Reshaping a nanobody against a beta-galactosidase domain

Our starting design is a nanobody of 125 residues, and the model cannot say with confidence where it sits on its target, the C-terminal domain of a beta-galactosidase from Dorea. All the structures and binding outcomes here come from computation, and none has been measured.

The target reads: MVSPQHGHFYAYERTLGNEKLVVACNFTNKEVPCELFEENKGEELITNYKNHVGGILQPYETRVILYK

The starting nanobody reads: QVQLQESGGGLVQPGGSLRLSCAASGLTSSIASYGWFRQAPGKEREFVAMITTGGTLTDYADSVKGRFTISRDNGKNTVYLQMDSLKPEDTAVYYCAASNRIGFRRPKESSFDSWGQGTQVTVSS

The two are predicted to dock like this:
């Protein structure tokens, strides 16, 4: 069950110099469409799935990618 | 189904401000993003602003950056558009929209699944 304070979805981005950090989380048991990430680019800093599916976040998937 | 109801439109002088509100009801747990679009007479609906339902990710059309601010009440299904430094070219019907998508590279009308009825904003002397 997802906390009421965080809701079902989370997204965040921050630019520092030439770098951009993009964070997205799916706190539901369903796939959610997500077009925030450029696939095969950037450095994936945090993930809880071994394999990703482009254009979505899988159930409870978290991705944190640093683009340089 | 998600129902969206805009309010706060009206007539305002150039340089003035308005705050639009959008109340969402129905199956709101599936909403991942809210947006505002606008449509001037004879033109297509254009993107104005978007915000995710969690976190702080927002995006704005270039024509409104620095003048418009999208926000949400934490824990509520209400989204706002604060419009400052209004210009005659901001005259349009403003629509609230909702999407089950958590983000967009290029927000456009097809990116959003649910729409409000619209509220008229008129900027005129």
């Amino acid at each position: 069950m997802v906390s009421p304070q965080h809701g079902h979805f989370y997204a965040y981005e921050r630019t520092l110099g030439n770098e951009k950090l993009v964070v997205a989380c799916n706190f539901t048991n369903k796939e959610v469409p997500c077009e925030l990430f450029e696939e095969n680019k950037g450095e994936e800093l945090i993930t809880n799935y071994k394999n990703h599916v482009g254009g979505i976040l899988q159930p409870y998937e978290t991705r944190v990618i640093l683009y340089k | 189904q998600v129902q969206l109801q805009e309010s706060g439109g009206g007539l305002v002088q150039p340089g003035g401000s308005l705050r639009l509100s959008c109340a969402a009801s129905g199956l709101t747990s599936s909403i991942a993003s809210y947006g505002w679009f606008r449509q001037a007479p004879g033109k297509e609906r254009e993107f104005v602003a978007m915000i995710t339902t969690g976190g702080t990710l927002t995006d704005y059309a270039d024509s409104v950056k620095g003048r418009f601010t999208i926000s949400r009440d934490n824990g509520k299904n209400t989204v706002y558009l604060q419009m400052d430094s209004l210009k005659p070219e901001d005259t349009a019907v403003y629509y609230c929209a909702a999407s089950n998508r958590i983000g967009f590279r290029r927000p456009k009308e097809s990116s959003f699944d649910s729409w409000g009825q619209g509220t008229q904003v008129t900027v005129s002397s």

Residues are numbered sequentially along each chain, not by an antibody scheme. Each design makes one or more swaps in the binding loops (CDR1, CDR2 and CDR3) of the parent sequence, the best so far, and is compared with it.

What happens with A32Y+R101W, which puts aromatic rings into CDR1 and CDR3? The modelled interface deteriorates. Rings offer broad surfaces for packing, but they need room, and the second swap also removes a positive charge. Neither design is placed reliably, so contacts cannot tell us why.

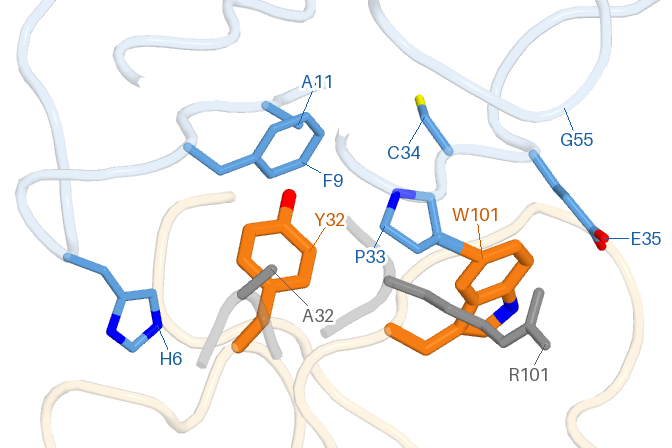
A32Y+R101W with target residues including F9, P33 and E35; in the close-ups, old side chains are gray, new ones orange and target residues blue. In every panel, a dashed line is a polar contact in that particular model; the discussion ignores those that don't recur across predictions.

How about T53R+G103A+F104W, adding a charge to CDR2 and bulk to CDR3? This combination is computed to be unfavorable. The binder's position is still uncertain, and we cannot divide the blame among the three swaps.

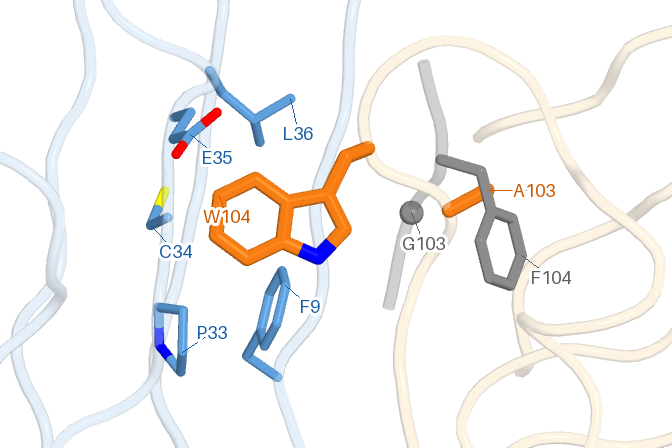
G103A and F104W, with the old binder laid onto the new pose, and target F9 and P33 to L36.

Does it help to turn a glycine in each of CDR2 and CDR3 into arginine, with G55R+G103R? No, the design is less likely to bind, by the model. Glycine allows backbone turns that other residues resist, so lost flexibility is one possible cost, though we have no dependable structure to check.

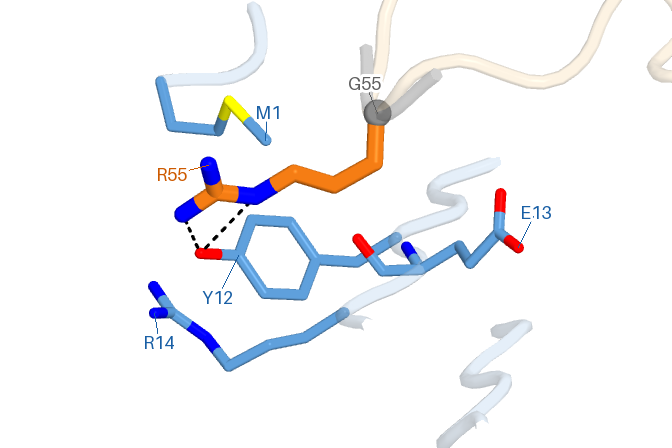
G55R with target Y12, E13 and R14, the old binder superimposed on the new pose.

What if small residues in CDR1 and CDR2 become branched and hydrophobic, through A32L+G54I? That is expected to reduce affinity. Hydrophobic side chains generally pay off when they are buried, and no clear binding site emerges for these.

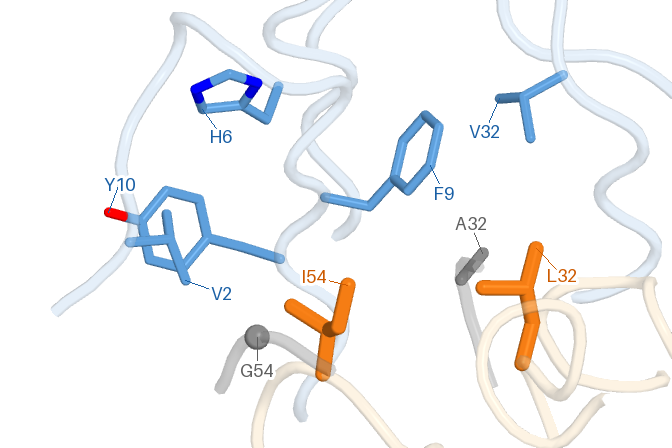
A32L+G54I with target residues including F9, Y10 and V32.

And if we stay within CDR2, with G55M+T56S? The modelled interface deteriorates. One position gains a long, flexible side chain while its neighbor loses a methyl group, but the placement is too doubtful to explain the loss.

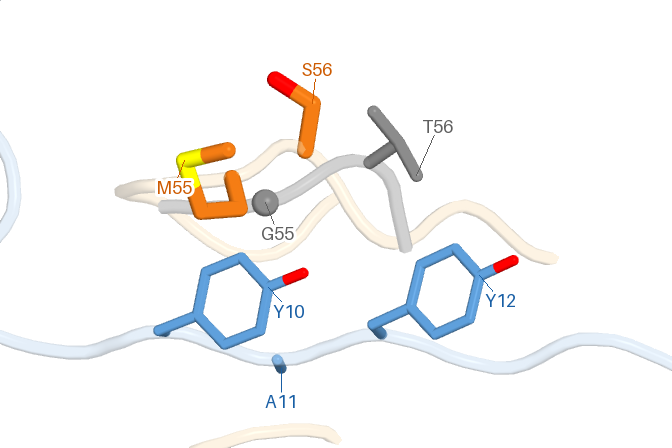
G55M+T56S with target Y10, A11 and Y12.

What does R101W+G103H+R105H do for CDR3? It is computed to be unfavorable. The loop gives up two arginines and a glycine for three rings, changing charge, shape and flexibility together, and the binder still has no settled position.

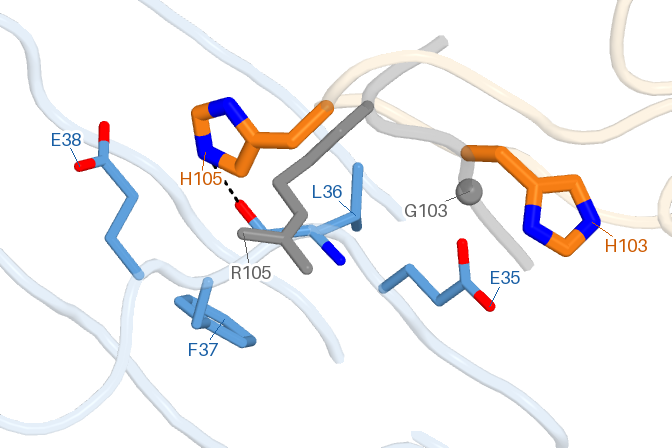
G103H and R105H with target E35, L36, F37 and E38.

Would A32I+R105T help, enlarging a CDR1 side chain and shortening one in CDR3? By the model, it makes binding less likely. Either the added bulk or the lost charge could matter, and there are no trustworthy contacts to decide between them.

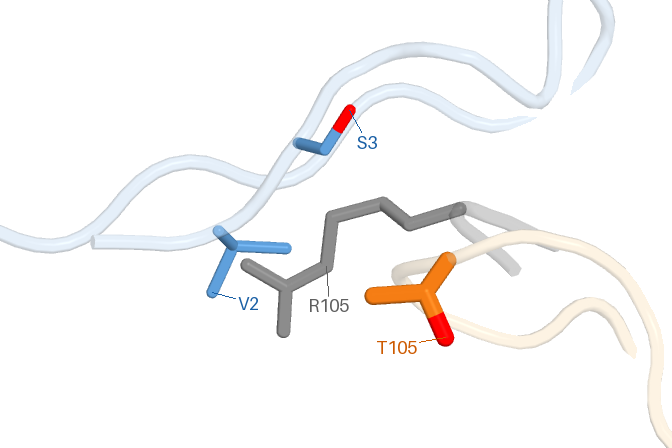
R105T with target V2 and S3, the old binder laid onto the new pose.

What about a single swap in CDR3, N100L? It is expected to reduce affinity. Leucine is close to asparagine in size, but its side chain cannot form hydrogen bonds. Perhaps the amide supports the loop, although with the complex so uncertain that remains a guess.

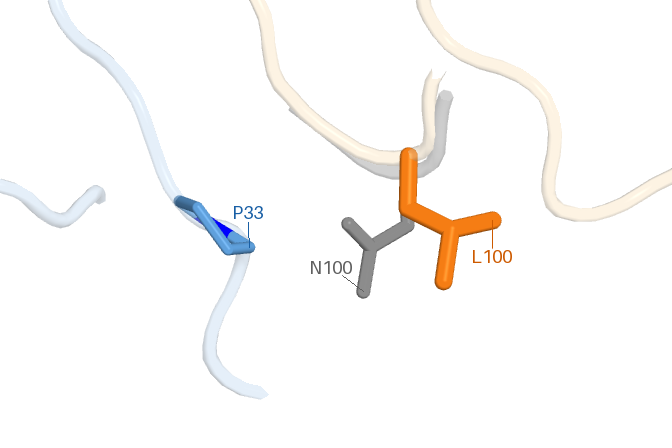
N100L with target P33.

How does CDR2 take to T52W? The modelled interface deteriorates. A small hydroxyl-bearing residue becomes the largest aromatic one, which may be hard to accommodate, but neither structure is secure enough to show it.

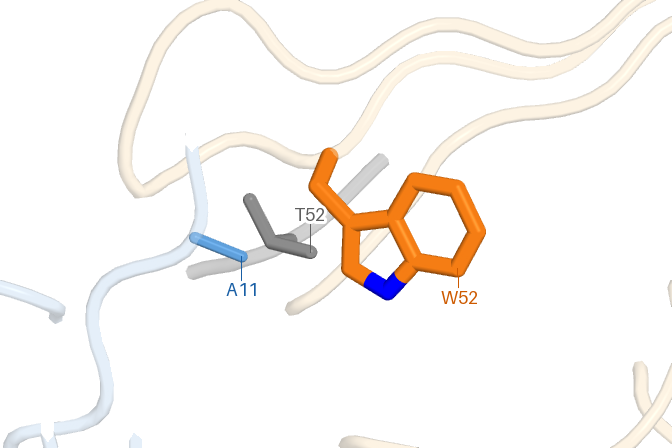
T52W with target A11.

And leucine at that position, paired with another in CDR3, as T52L+I102L? Predicted binding is about unchanged, and the placement remains unresolved. Both swaps may be tolerated, or their effects may cancel. The starting design is still the parent sequence.

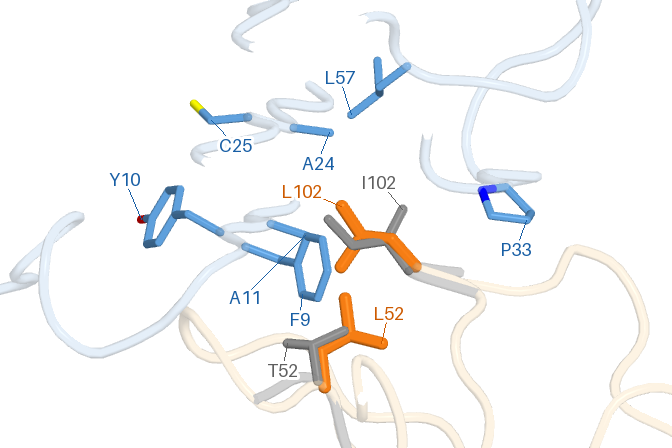
T52L+I102L with target residues including F9, A11 and P33.

What follows from T56I+F104Y, which takes a hydroxyl out of CDR2 and adds one to CDR3? The pair is computed to be unfavorable. These are modest changes of shape, and without a reliable binding mode we cannot trace their cost to any contact.

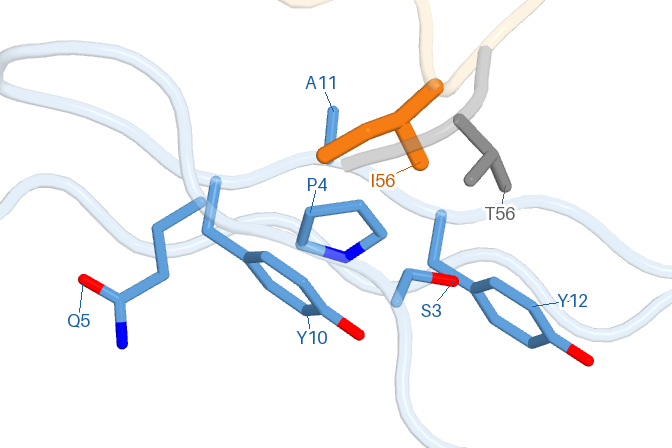
T56I with target residues including Y10, A11 and Y12.

Now what about G103L+F104N, at neighboring positions in CDR3? The modelled interface improves greatly, and for the first time the binder sits in a well-defined place. Its L103 lies against target E35, while its N104 touches target E35 and L36.

Why would leucine suit a glutamate? Behind its charged tip, glutamate has a short hydrocarbon stem on which a nonpolar group can rest. Replacing glycine may also steady the loop, and asparagine may fit where a phenyl ring does not. These are inferences, and neither swap is tested alone. Both enter the parent sequence.

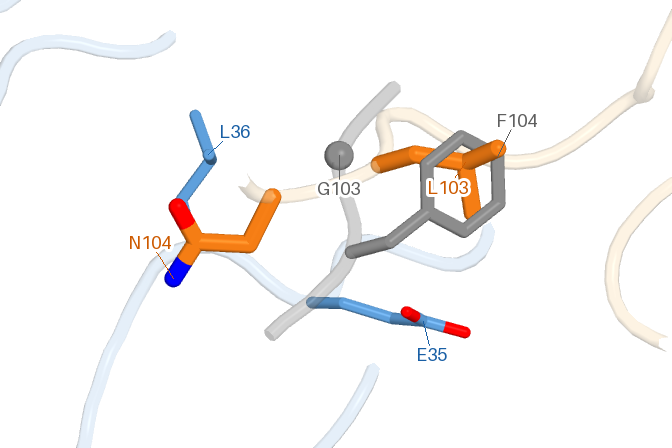
G103L+F104N with target E35 and L36.

What do we get from T56P+L57I+R105H, spanning CDR2 and CDR3? This set is expected to enhance affinity. The binder's T56 only grazes target A11 and Y12, and P56 grazes just A11. The binder's L57 rests on target A11, E13 and L36; I57 keeps these and adds Y12. In CDR3, the salt bridge from R105 to target E13 gives way to H105, which both hydrogen-bonds to that glutamate and lies against it.

So a design can lose a salt bridge and still come out ahead. Proline may stiffen CDR2, isoleucine may follow the target's strand more closely, and histidine has less flexibility to lose on binding than arginine. We cannot single out a cause, and all three swaps are carried forward.

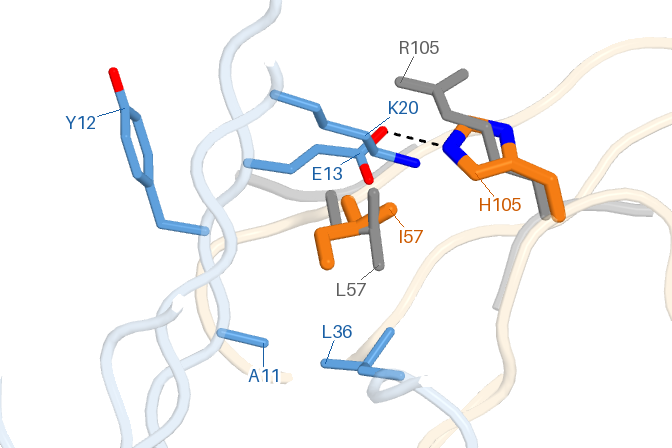
L57I and R105H with target A11, Y12, E13, K20 and L36.

Is there anything to gain from G54S+I102V, a little more side chain in CDR2 and a little less in CDR3? No, the design is less likely to bind, by the model. The binder's G54 only brushes target F9, Y10 and A11, whereas S54 contacts F9, hydrogen-bonds to its backbone and makes a backbone-to-backbone bond with A11. Elsewhere, the binder's P56 gains contact with target Y12, and its R101 with target E35.

Meanwhile V102 keeps isoleucine's backbone hydrogen bonds to target P33 and E35 and its packing against F9, C34 and L36, but no longer reaches target V32. Poorer filling of that hydrophobic patch may outweigh the gains, or serine may strain CDR2. New contacts alone do not make a better design, and we keep neither swap.

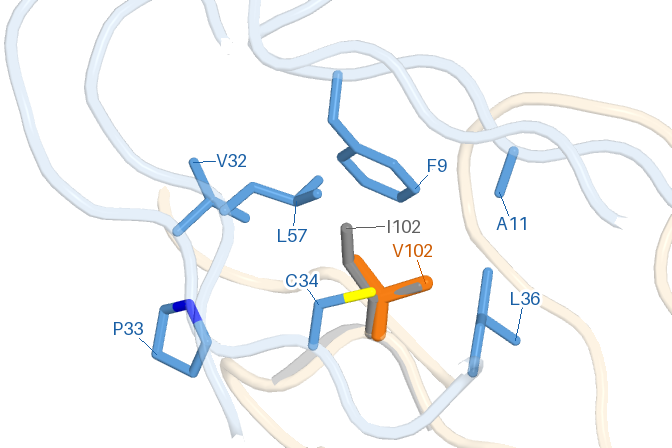
I102V with target residues including F9, V32, C34 and L36.

Does a long, charged side chain in CDR1, from S30R, make a difference? The modelled interface is about as good as before. Serine skims target H8 and arginine skims target F9, which suggests a position at the rim of the site. The parent sequence keeps S30.

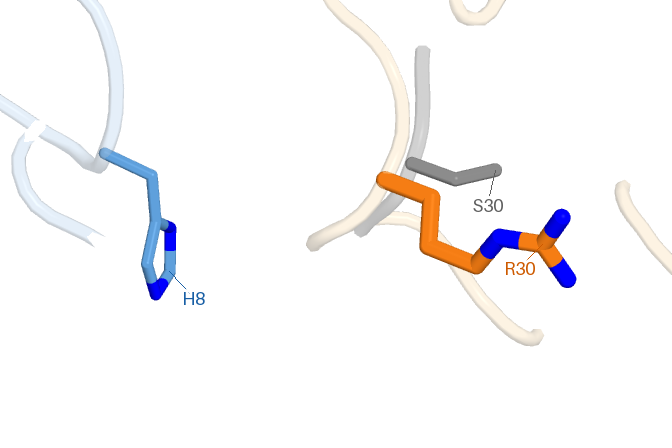
S30R with target H8.

What happens when we return to position 52 of CDR2 with T52I? The swap is computed to be favorable. Threonine already leans on target F9; isoleucine holds that contact and also reaches target A11. It has threonine's branching, with an ethyl group in place of the hydroxyl, which plausibly suits these nonpolar neighbors.

Recall that tryptophan here is unfavorable and that leucine, in a pair, makes little difference. Size and shape probably count as well as hydrophobicity, though those designs come from a different parent sequence. T52I is carried forward.

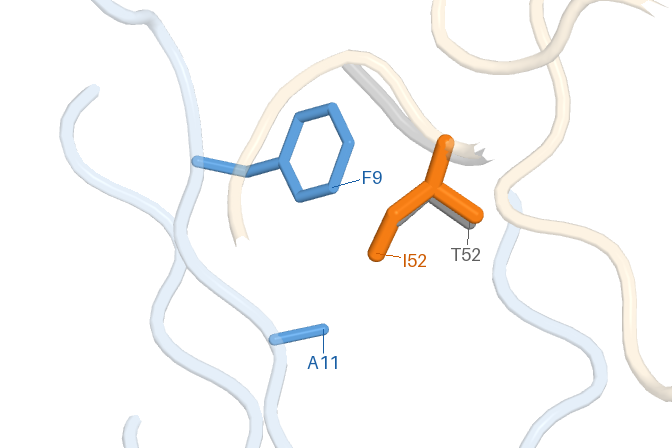
T52I with target F9 and A11.

And isoleucine in CDR1, with A32I on its own? It is expected to reduce affinity sharply. Both alanine and isoleucine contact target F9, so the larger residue finds no new partner, and the binder's I52 loses its contact with target A11. A reasonable inference is that extra bulk disturbs the packing around F9. That agrees with the earlier designs carrying tyrosine, leucine or isoleucine here, although each has a second swap. A32 stays.

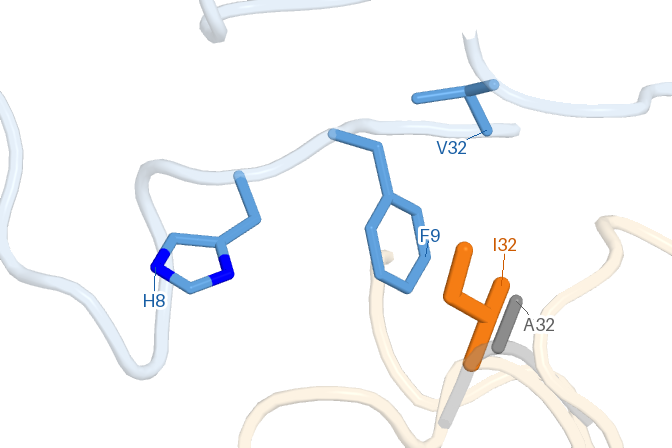
A32I with target H8, F9 and V32.

What does G55M do by itself in CDR2? The modelled interface deteriorates severely. Methionine, like glycine, makes only glancing contact with target Y10 and A11, but the binder shifts on the target. Its I52 comes away from target F9, its P56 leaves target Y10, and the backbone hydrogen bond that G54 makes with target A11 in the current parent sequence is lost. Glycine probably permits a loop shape that positions its neighbors, a reading consistent with the earlier paired designs carrying arginine or methionine here. G55 stays.

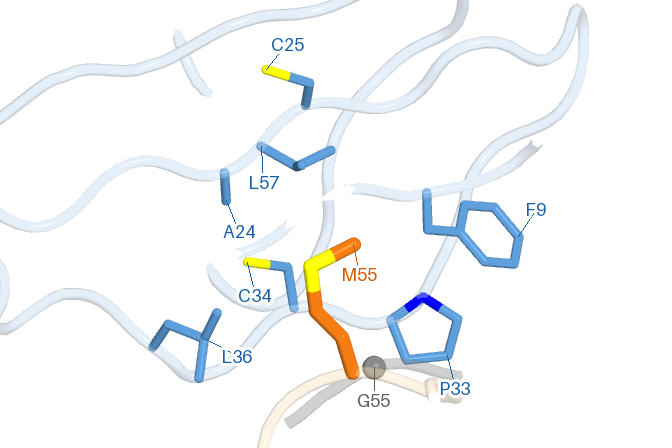
G55M, with the old binder laid onto the new pose, and target residues including F9, P33, C34 and L36.

The best design overall is therefore T52I+T56P+L57I+G103L+F104N+R105H. It is far more likely to bind than the starting design, by the model, and its interface is predicted with confidence.

Its sequence is: QVQLQESGGGLVQPGGSLRLSCAASGLTSSIASYGWFRQAPGKEREFVAMIITGGPITDYADSVKGRFTISRDNGKNTVYLQMDSLKPEDTAVYYCAASNRILNHRPKESSFDSWGQGTQVTVSS

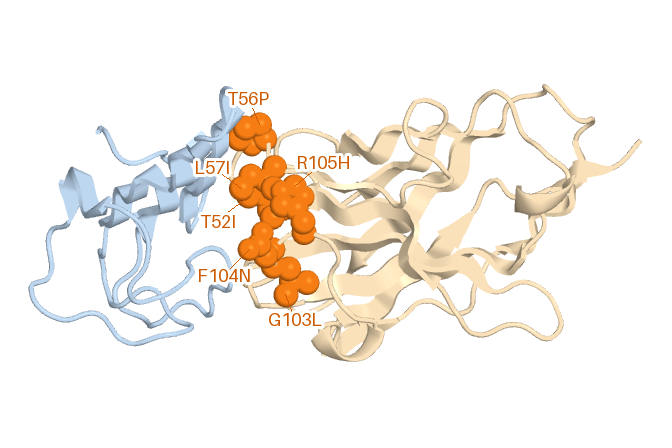
The whole final complex, with the target pale blue, the binder pale orange and the side chains that differ from the start as orange spheres.

So what does this target want from a binder? The predictions favor medium-sized hydrophobic side chains together with hydrogen bonds to its backbone. Along the target strand from F9 to E13, CDR2 does much of the work: I52 covers target F9 and A11, G54 pairs with the backbone of A11, P56 rests on Y10 and Y12, and I57 spans A11 to E13 and reaches L36. From CDR1, the small A32 meets target F9, and from CDR3, H105 gives target E13 a hydrogen-bonding partner.

Along the target loop from V32 to L36, the binder's I102 is central, packing against target F9, V32, C34 and L36 while its backbone bonds to P33 and E35. Around it, the favored design offers target E35 three kinds of partner: the positive R101 for a salt bridge, the nonpolar L103 for packing, and the polar N104 for a hydrogen bond to the backbone.

The predictions argue against bulk at binder position 32 and against replacing the binder's G55. More tentatively, they discourage tryptophan at 52 and changing G54 while shortening I102. They favor filling out the nonpolar contacts around target F9 and A11 while keeping the small residues that appear to let the loops lie close.